# Substitutions in a minibinder against a DUF1638 protein

The target is a bacterial DUF1638 domain-containing protein.

Target sequence: MNGDTGRRPLGLVACGALVRNVIELTRRRGWDADVHGIAATHHLRPARIAEAVEAKLAELDGRYDRVVVVYGDCGTVGALDRVLARHGAVRPEGPHCYEMYAGDDFGPLVAERDGGTYVLTDWLVRNWERAVVRSLGLDRRPSLSGAYFGGFRRVLHLRQAPDPALDDKARGIAASLGLPLETRDTGLGDLERRLVSLVEG

Starting binder sequence: MSKVDKEIFSEKYKKKLGRKYGVDIGVVKELLEDLKEHFLNRYGLKEDNLTEKQEDEIIEYVKEKAEKILREQRQQ

This is the structural model for those sequences.
Amino acid sequence: MNGDTGRRPLGLVACGALVRNVIELTRRRGWDADVHGIAATHHLRPARIAEAVEAKLAELDGRYDRVVVVYGDCGTVGALDRVLARHGAVRPEGPHCYEMYAGDDFGPLVAERDGGTYVLTDWLVRNWERAVVRSLGLDRRPSLSGAYFGGFRRVLHLRQAPDPALDDKARGIAASLGLPLETRDTGLGDLERRLVSLVEG
Amino acid sequence: MSKVDKEIFSEKYKKKLGRKYGVDIGVVKELLEDLKEHFLNRYGLKEDNLTEKQEDEIIEYVKEKAEKILREQRQQ
């Protein structure tokens, strides 16, 4: 494939928390695609997600036959979908980026414990300090932890791959929140199926 | 800003990888961040308590792995 002489067939715009998964999937499936990333820290601020995606889509205008935006709604309450419609881009179905790892199991899992489940992924465990602690100011104001986490009854680690050091860190995170930790192995879950449907279907 | 951060997150290095492999700077940044955290987690290291040797090992690991991932993706 020669990308230097014309429009490329596929652009994938991914949340930073999913970039490594999307790169690996692109390679494994043999997709002729370029991957573009948006900072994962926007994940905590839905309004910034729609803005960042729109800025990226404008930057990519005219470069691809198709653009797939690897995001769920992510709390934008339809704002992201309006951006995608304006730019002719599509996204996988679903409410959140990390919901795709659990797929149909996500709803039941988070409903357990009266809806008091805080979800971790492998990426969030690795990046806990920058994505959560510093982003929410808990390093400066540790007392705010109660305001952000006081309603949860457990931490659920949706684990993409076995990693003893990461398991230890997830236990430390749960302990710092005063919550029990439960683990569910997911691999990539529905992320692959949904992207294959959009790209290959 | 640590020696590790100055080496792997410099604008010059990020732009070099972006140009060399034809990838978005956002991808480069997120990949470098994640690989640094991966190394720290794997060896139980704290960024504020690194020896000079450990700093050099992190820099080498992150640069090597990032370039391998980007090279292999591009060649597909």

Every structure and binding effect described here is predicted by computation rather than measured.

## 1. Glutamate 30 to serine

Binder Glu30, in helix 3, rests against target Gly16 and Ala39, hydrogen-bonds to the Ala40 backbone and forms a salt bridge with Arg130. The serine mutant ranks lower than the starting design. Its placement is uncertain, but serine is probably too short to replace these interactions.

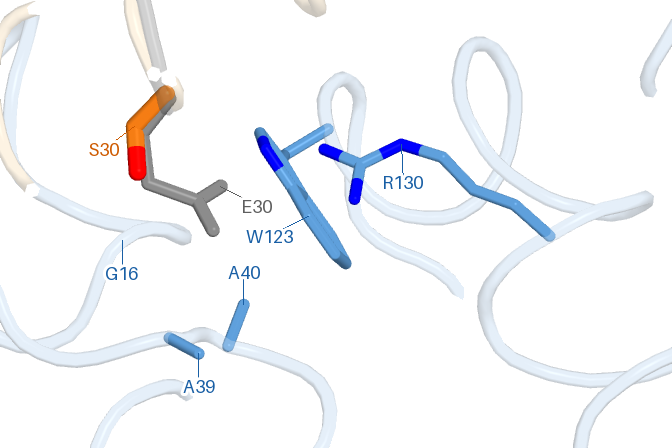
Glutamate 30 (gray) to serine (orange), overlaid on the earlier pose, with target Gly16, Ala39, Ala40 and Arg130 in blue. Throughout, dashed lines are the polar contacts of just the one model drawn; some don't hold up in repeat predictions, and the text doesn't count them.

## 2. Glutamate 37 to glutamine

Binder Glu37, in helix 3, contacts target Arg126 and Asn127, close to the like charge of Glu129. With glutamine, predicted binding is weaker. No reliable model of the complex is available to explain why.

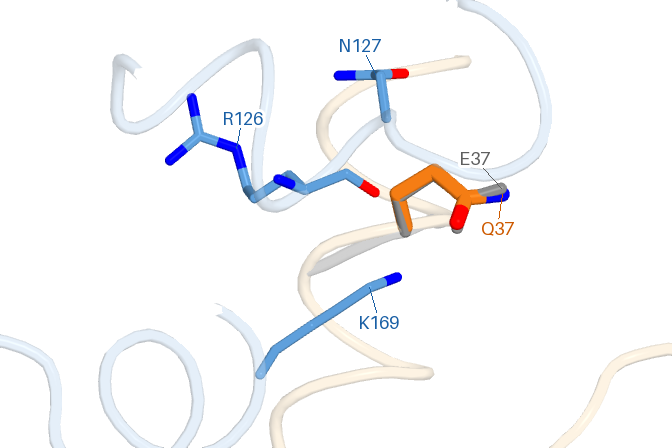
Glutamate 37 to glutamine, with target Arg126, Asn127 and Lys169.

## 3. Glutamate 72 to aspartate

Binder Glu72, in helix 4, only grazes target Arg27. The mutant ranks about level with the starting design and is not kept. Its binding geometry is unresolved, though shortening a peripheral acid plausibly matters little.

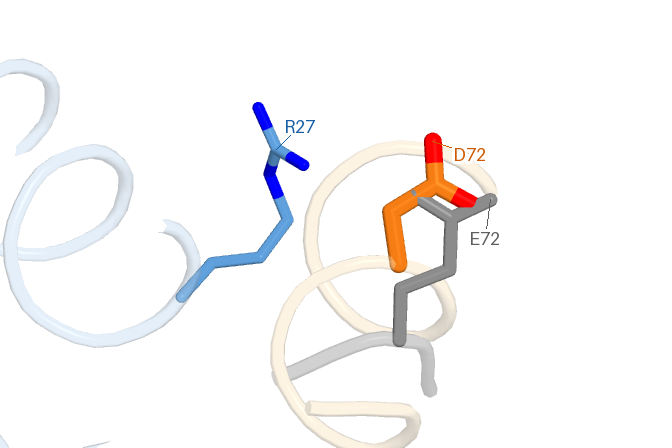
Glutamate 72 to aspartate, with target Arg27.

## 4. Asparagine 41 to tryptophan

Binder Asn41, in helix 3, hydrogen-bonds to target Lys169. The calculation disfavors tryptophan. The mutant cannot be placed with confidence; a bulky ring may fit poorly where a small amide makes a polar contact.

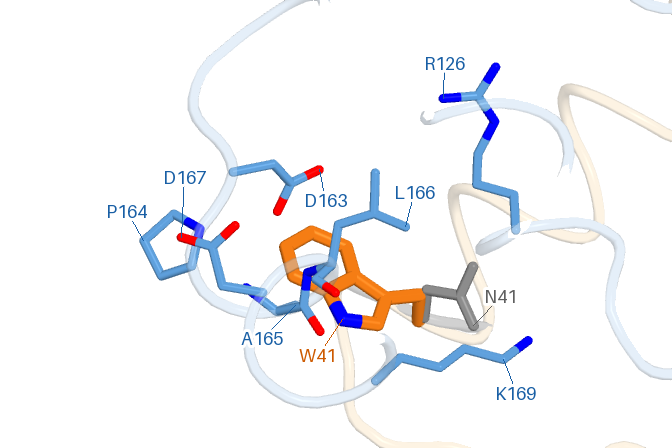
Asparagine 41 to tryptophan, overlaid on the earlier pose, with target Arg126, Asp163, Leu166 and Lys169.

## 5. Isoleucine 69 to tryptophan

Binder Ile69, in helix 4, makes a hydrophobic contact with target Ile23. This mutant ranks lower, leaving the starting design as the running best. Crowding by the larger ring is possible, but there is no dependable pose to confirm it.

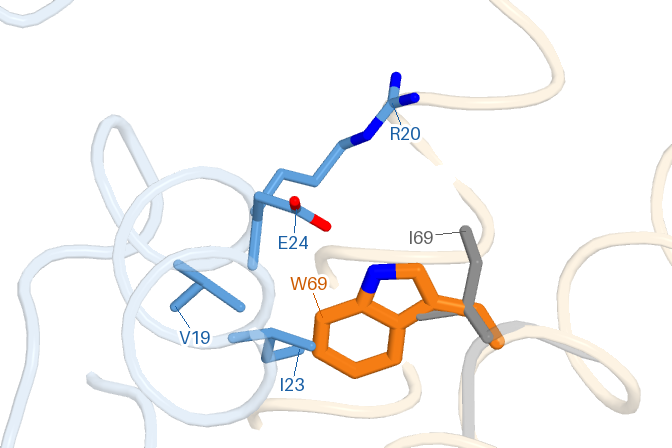
Isoleucine 69 to tryptophan, overlaid on the earlier pose, with target Val19, Arg20, Ile23 and Glu24.

## 6. Histidine 38 to aspartate

Binder His38, in helix 3, has only marginal contact with target Arg126 and Asp163. Predicted binding is far stronger with aspartate, and the mutant becomes the running best.

Asp38 lies against target Arg126, and binder Arg42 gains a salt bridge with target Asp163. An acid probably suits the positive surface around Arg126 well enough to outweigh its proximity to Asp163, and the new bridge may also contribute.

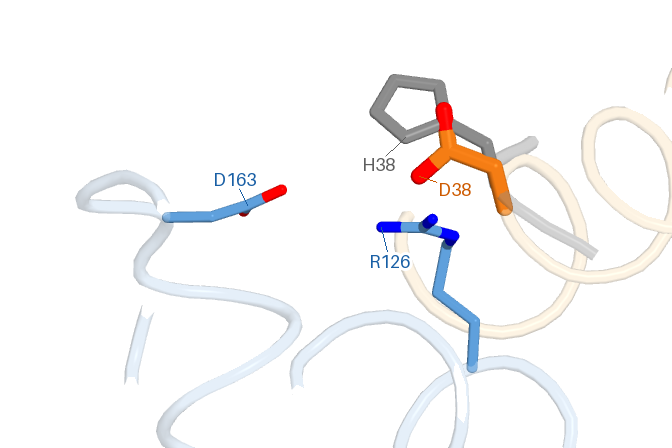
Histidine 38 to aspartate, with target Arg126 and Asp163.

## 7. Glutamate 72 to aspartate

In the binder carrying Asp38, Glu72 still only brushes target Arg27. Aspartate leaves the ranking essentially unchanged and is not kept. It makes the same glancing contact, consistent with a peripheral position. Binder Arg74 no longer sits near the like charge of target Arg8, without evident benefit.

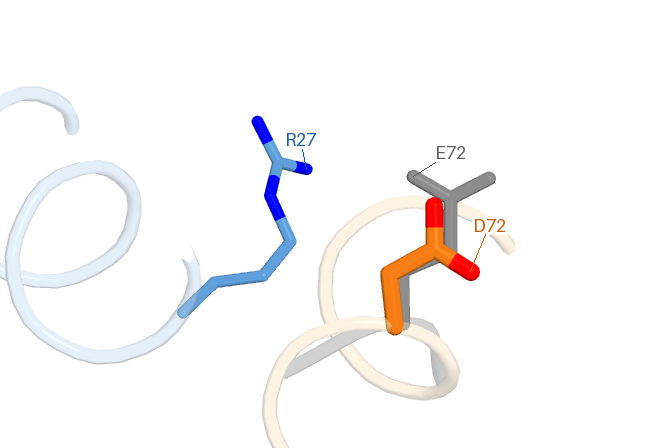
Glutamate 72 to aspartate, beside target Arg27.

## 8. Glutamate 30 to histidine

In the running best, Glu30 touches target Gly16, hydrogen-bonds to the Ala40 backbone and pairs with Arg130. The histidine mutant ranks far lower. Only the Gly16 contact survives, suggesting that the carboxylate's polar interactions are what matter here. Binder Arg74 again parts from target Arg8, which does not make up for the loss.

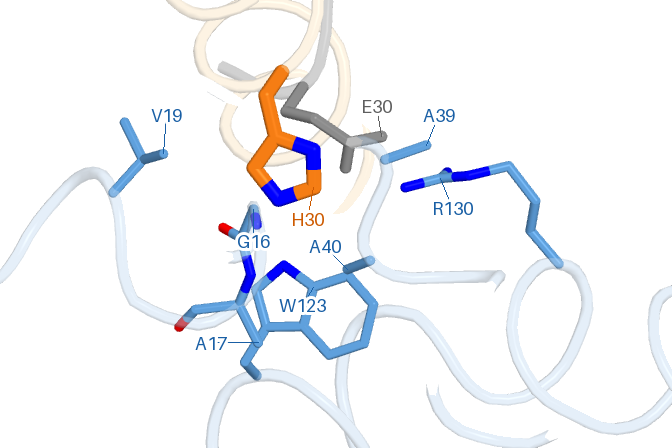
Glutamate 30 to histidine, with target Gly16, Ala40, Trp123 and Arg130.

## 9. Glutamate 33 to tryptophan

Binder Glu33, in helix 3, lies along target Arg130 and forms a salt bridge with it. Predicted binding is about the same with tryptophan, so the running best stands.

Trp33 still contacts Arg130, and a ring against the arginine may compensate for the lost bridge. Elsewhere, binder Asp34 loses its packing against target Arg126, and binder Arg74 is no longer near target Arg8.

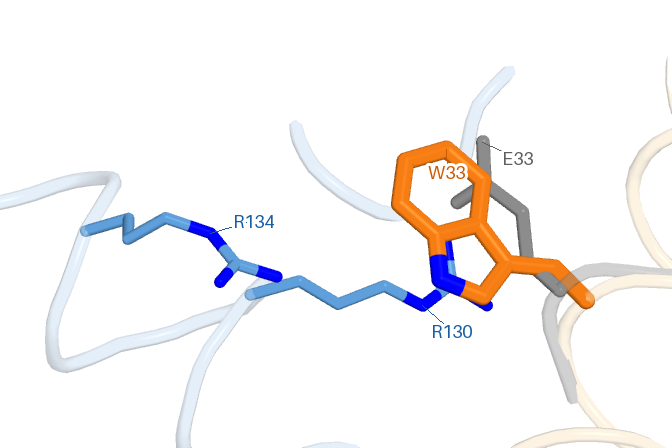
Glutamate 33 to tryptophan, with target Arg130 and Arg134.

## 10. Arginine 42 to aspartate

Binder Arg42, in helix 3, forms a salt bridge with target Asp163. The charge reversal is disfavored by the calculation. Asp42 now faces a like charge, which probably accounts for the decline, even though binder Asp38 trades its earlier contacts for salt bridges with target Arg20 and Arg126.

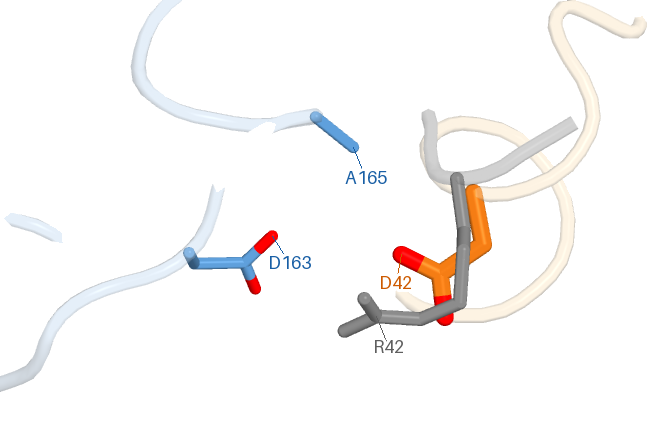
Arginine 42 to aspartate, with target Asp163 and Ala165.

## 11. Glutamine 73 to leucine

Binder Gln73, in helix 4, contacts target Ile23 and hydrogen-bonds to the Ala33 backbone. The leucine mutant ranks higher and becomes the running best, retaining Asp38.

Leu73 gives up the hydrogen bond but sits against both Ile23 and Thr26 of the target. This largely nonpolar patch appears to reward hydrophobic coverage more than a polar link to the backbone.

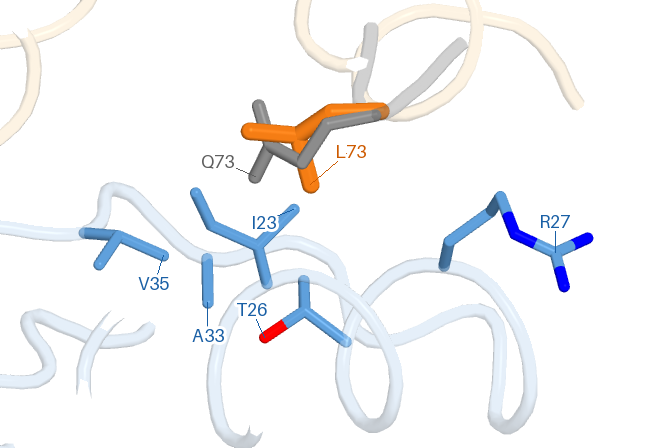
Glutamine 73 to leucine, with target Ile23, Thr26 and Ala33.

## 12. Glycine 26 to isoleucine and glutamate 33 to tryptophan

In binder helix 3, Gly26 scarcely reaches target Gly37, while Glu33 pairs with target Arg130. Together the substitutions strengthen predicted binding, and both enter the running best.

Ile26 covers target Gly37 and Ile38, Trp33 leans on Arg130, and binder Val27 gains contact with target Val19. Since Trp33 alone is neutral in mutant 9, the added nonpolar surface of Ile26 is the likelier cause, although it is not tested separately.

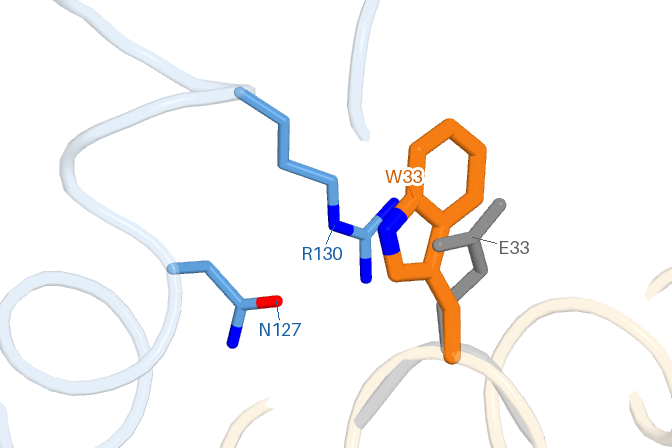
Glutamate 33 to tryptophan, with target Asn127 and Arg130.

## 13. Glutamate 30 to aspartate and arginine 42 to lysine

Binder Glu30 engages target Gly16, Ala40 and Arg130, whereas Arg42 now only skims target Asp163 and Ala165. Both substitutions preserve charge. The mutant ranks far below the running best.

Asp30 keeps only the Gly16 contact, and Lys42 grazes Ala165. The shorter acid probably cannot span the Ala40 backbone and Arg130, though a contribution from Lys42 cannot be excluded.

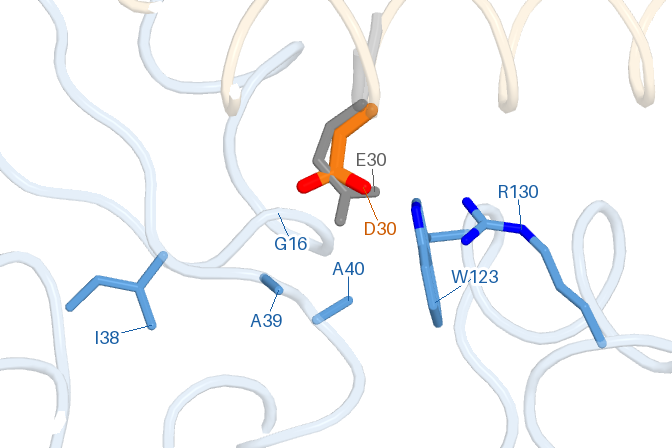
Glutamate 30 to aspartate, with target Gly16, Ala40 and Arg130.

## 14. Glutamate 37 to serine

Binder Glu37 rests on target Arg126 and Asn127, near Glu129. The calculation has no clear preference, and serine is not adopted. Ser37 keeps the Arg126 contact, hydrogen-bonds to Asn127 and removes the charge near Glu129, perhaps an even trade for lost packing. These contacts do not explain why glutamine ranks lower in the starting design.

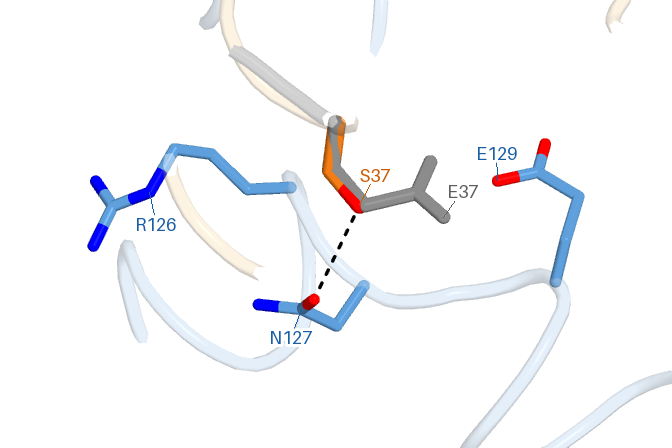
Glutamate 37 to serine, with target Arg126, Asn127 and Glu129.

## 15. Leucine 73 to phenylalanine

Binder Leu73 sits against target Ile23 and Thr26. Phenylalanine ranks about equally, and leucine stays. The ring keeps these contacts and reaches target Val35, while binder Gln76 meets target Arg27. Leucine may already supply most of the useful hydrophobic contact.

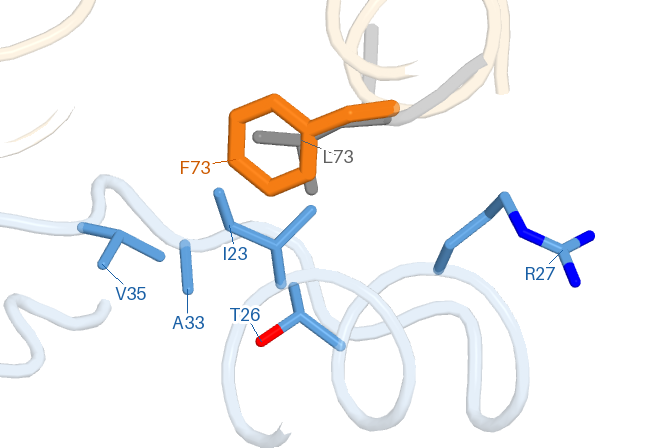
Leucine 73 to phenylalanine, with target Ile23, Thr26 and Val35.

## 16. Glutamate 30 to threonine and glutamate 47 to glutamine

Binder Glu30 links the target's Ala40 backbone and Arg130, and Glu47, in a binder loop, forms a salt bridge with target Arg134. Predicted binding is far weaker for the double mutant.

Thr30 touches target Gly16 and Val19 without the polar links, and Gln47 makes no lasting contact. Binder Val27 and Glu37 also lose their packing against target Val19 and Asn127, respectively. The other position 30 mutants point to the loss of Glu30 as a cause, but the share due to Gln47 is unknown.

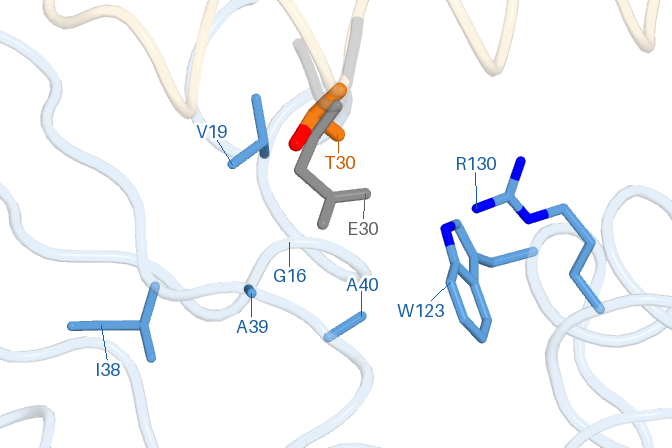
Glutamate 30 to threonine, with target Gly16, Val19, Ala40 and Arg130.

## 17. Tryptophan 33 to glutamate and leucine 73 to phenylalanine

Binder Trp33 contacts target Arg130, and Leu73 contacts target Ile23 and Thr26. The mutant ranks alongside the running best and does not replace it.

Glu33 restores the salt bridge, binder Lys29 comes near the like charge of Arg130, and Phe73 extends to target Val35. The result agrees with mutants 9 and 15, suggesting that each position accepts either residue.

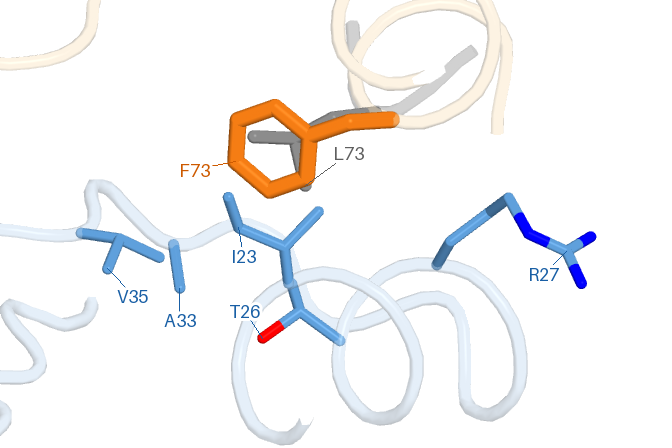
Leucine 73 to phenylalanine, beside target Ile23, Thr26 and Val35.

## 18. Leucine 31 to glutamate

Binder Leu31, in helix 3, lies against target Arg20. The calculation strongly disfavors glutamate.

Glu31 forms a salt bridge with Arg20 but loses the packing. Binder Asp38 and Leu73 also lose contact with target Arg126 and Thr26, respectively, and binder Arg74 loses its hydrogen bond to the target Ala33 backbone. Leucine probably helps seat both helices in a way that a charge pair cannot.

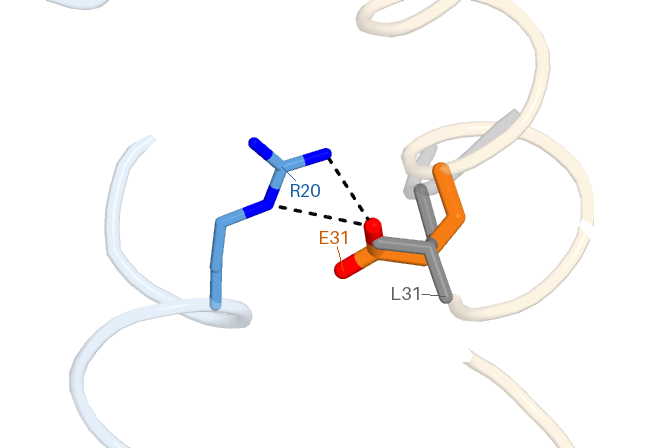
Leucine 31 to glutamate, with target Arg20.

## The final design and what the predictions favor

The best design overall is mutant 12, which ranks far above the start and has a confidently predicted interface. It carries glycine 26 to isoleucine, glutamate 33 to tryptophan, histidine 38 to aspartate and glutamine 73 to leucine.

Final binder sequence: MSKVDKEIFSEKYKKKLGRKYGVDIIVVKELLWDLKEDFLNRYGLKEDNLTEKQEDEIIEYVKEKAEKILRELRQQ

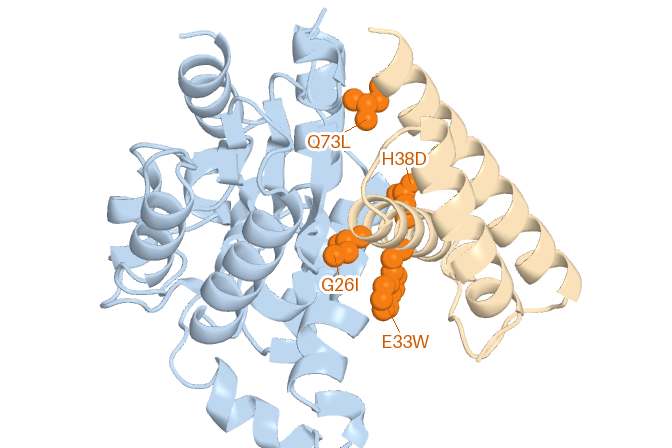
The final complex, with the target pale blue, the binder pale orange and side chains that differ from the start as orange spheres.

The predictions favor an acidic helix 3 facing the target's arginines. Binder Glu30 appears to need both its length and its charge to reach the target's Ala40 backbone and Arg130, and Asp38, beside target Arg126, gives the largest gain. Binder Asp34 bridges target Arg20 and Arg126, and Asp24, in a binder loop, pairs with target Lys56, although neither is varied.

Around these charges, the calculation favors hydrophobic binder residues: leucine at 31, leucine or phenylalanine at 73, and probably isoleucine at 26. Position 33 accepts glutamate or tryptophan, 37 glutamate or serine, and 72 either acid. The predictions argue against replacing Glu30, against tryptophan at 41 or 69 and glutamine at 37 (each tested only in the starting design), and against an acid at 31 or 42, even when new salt bridges result.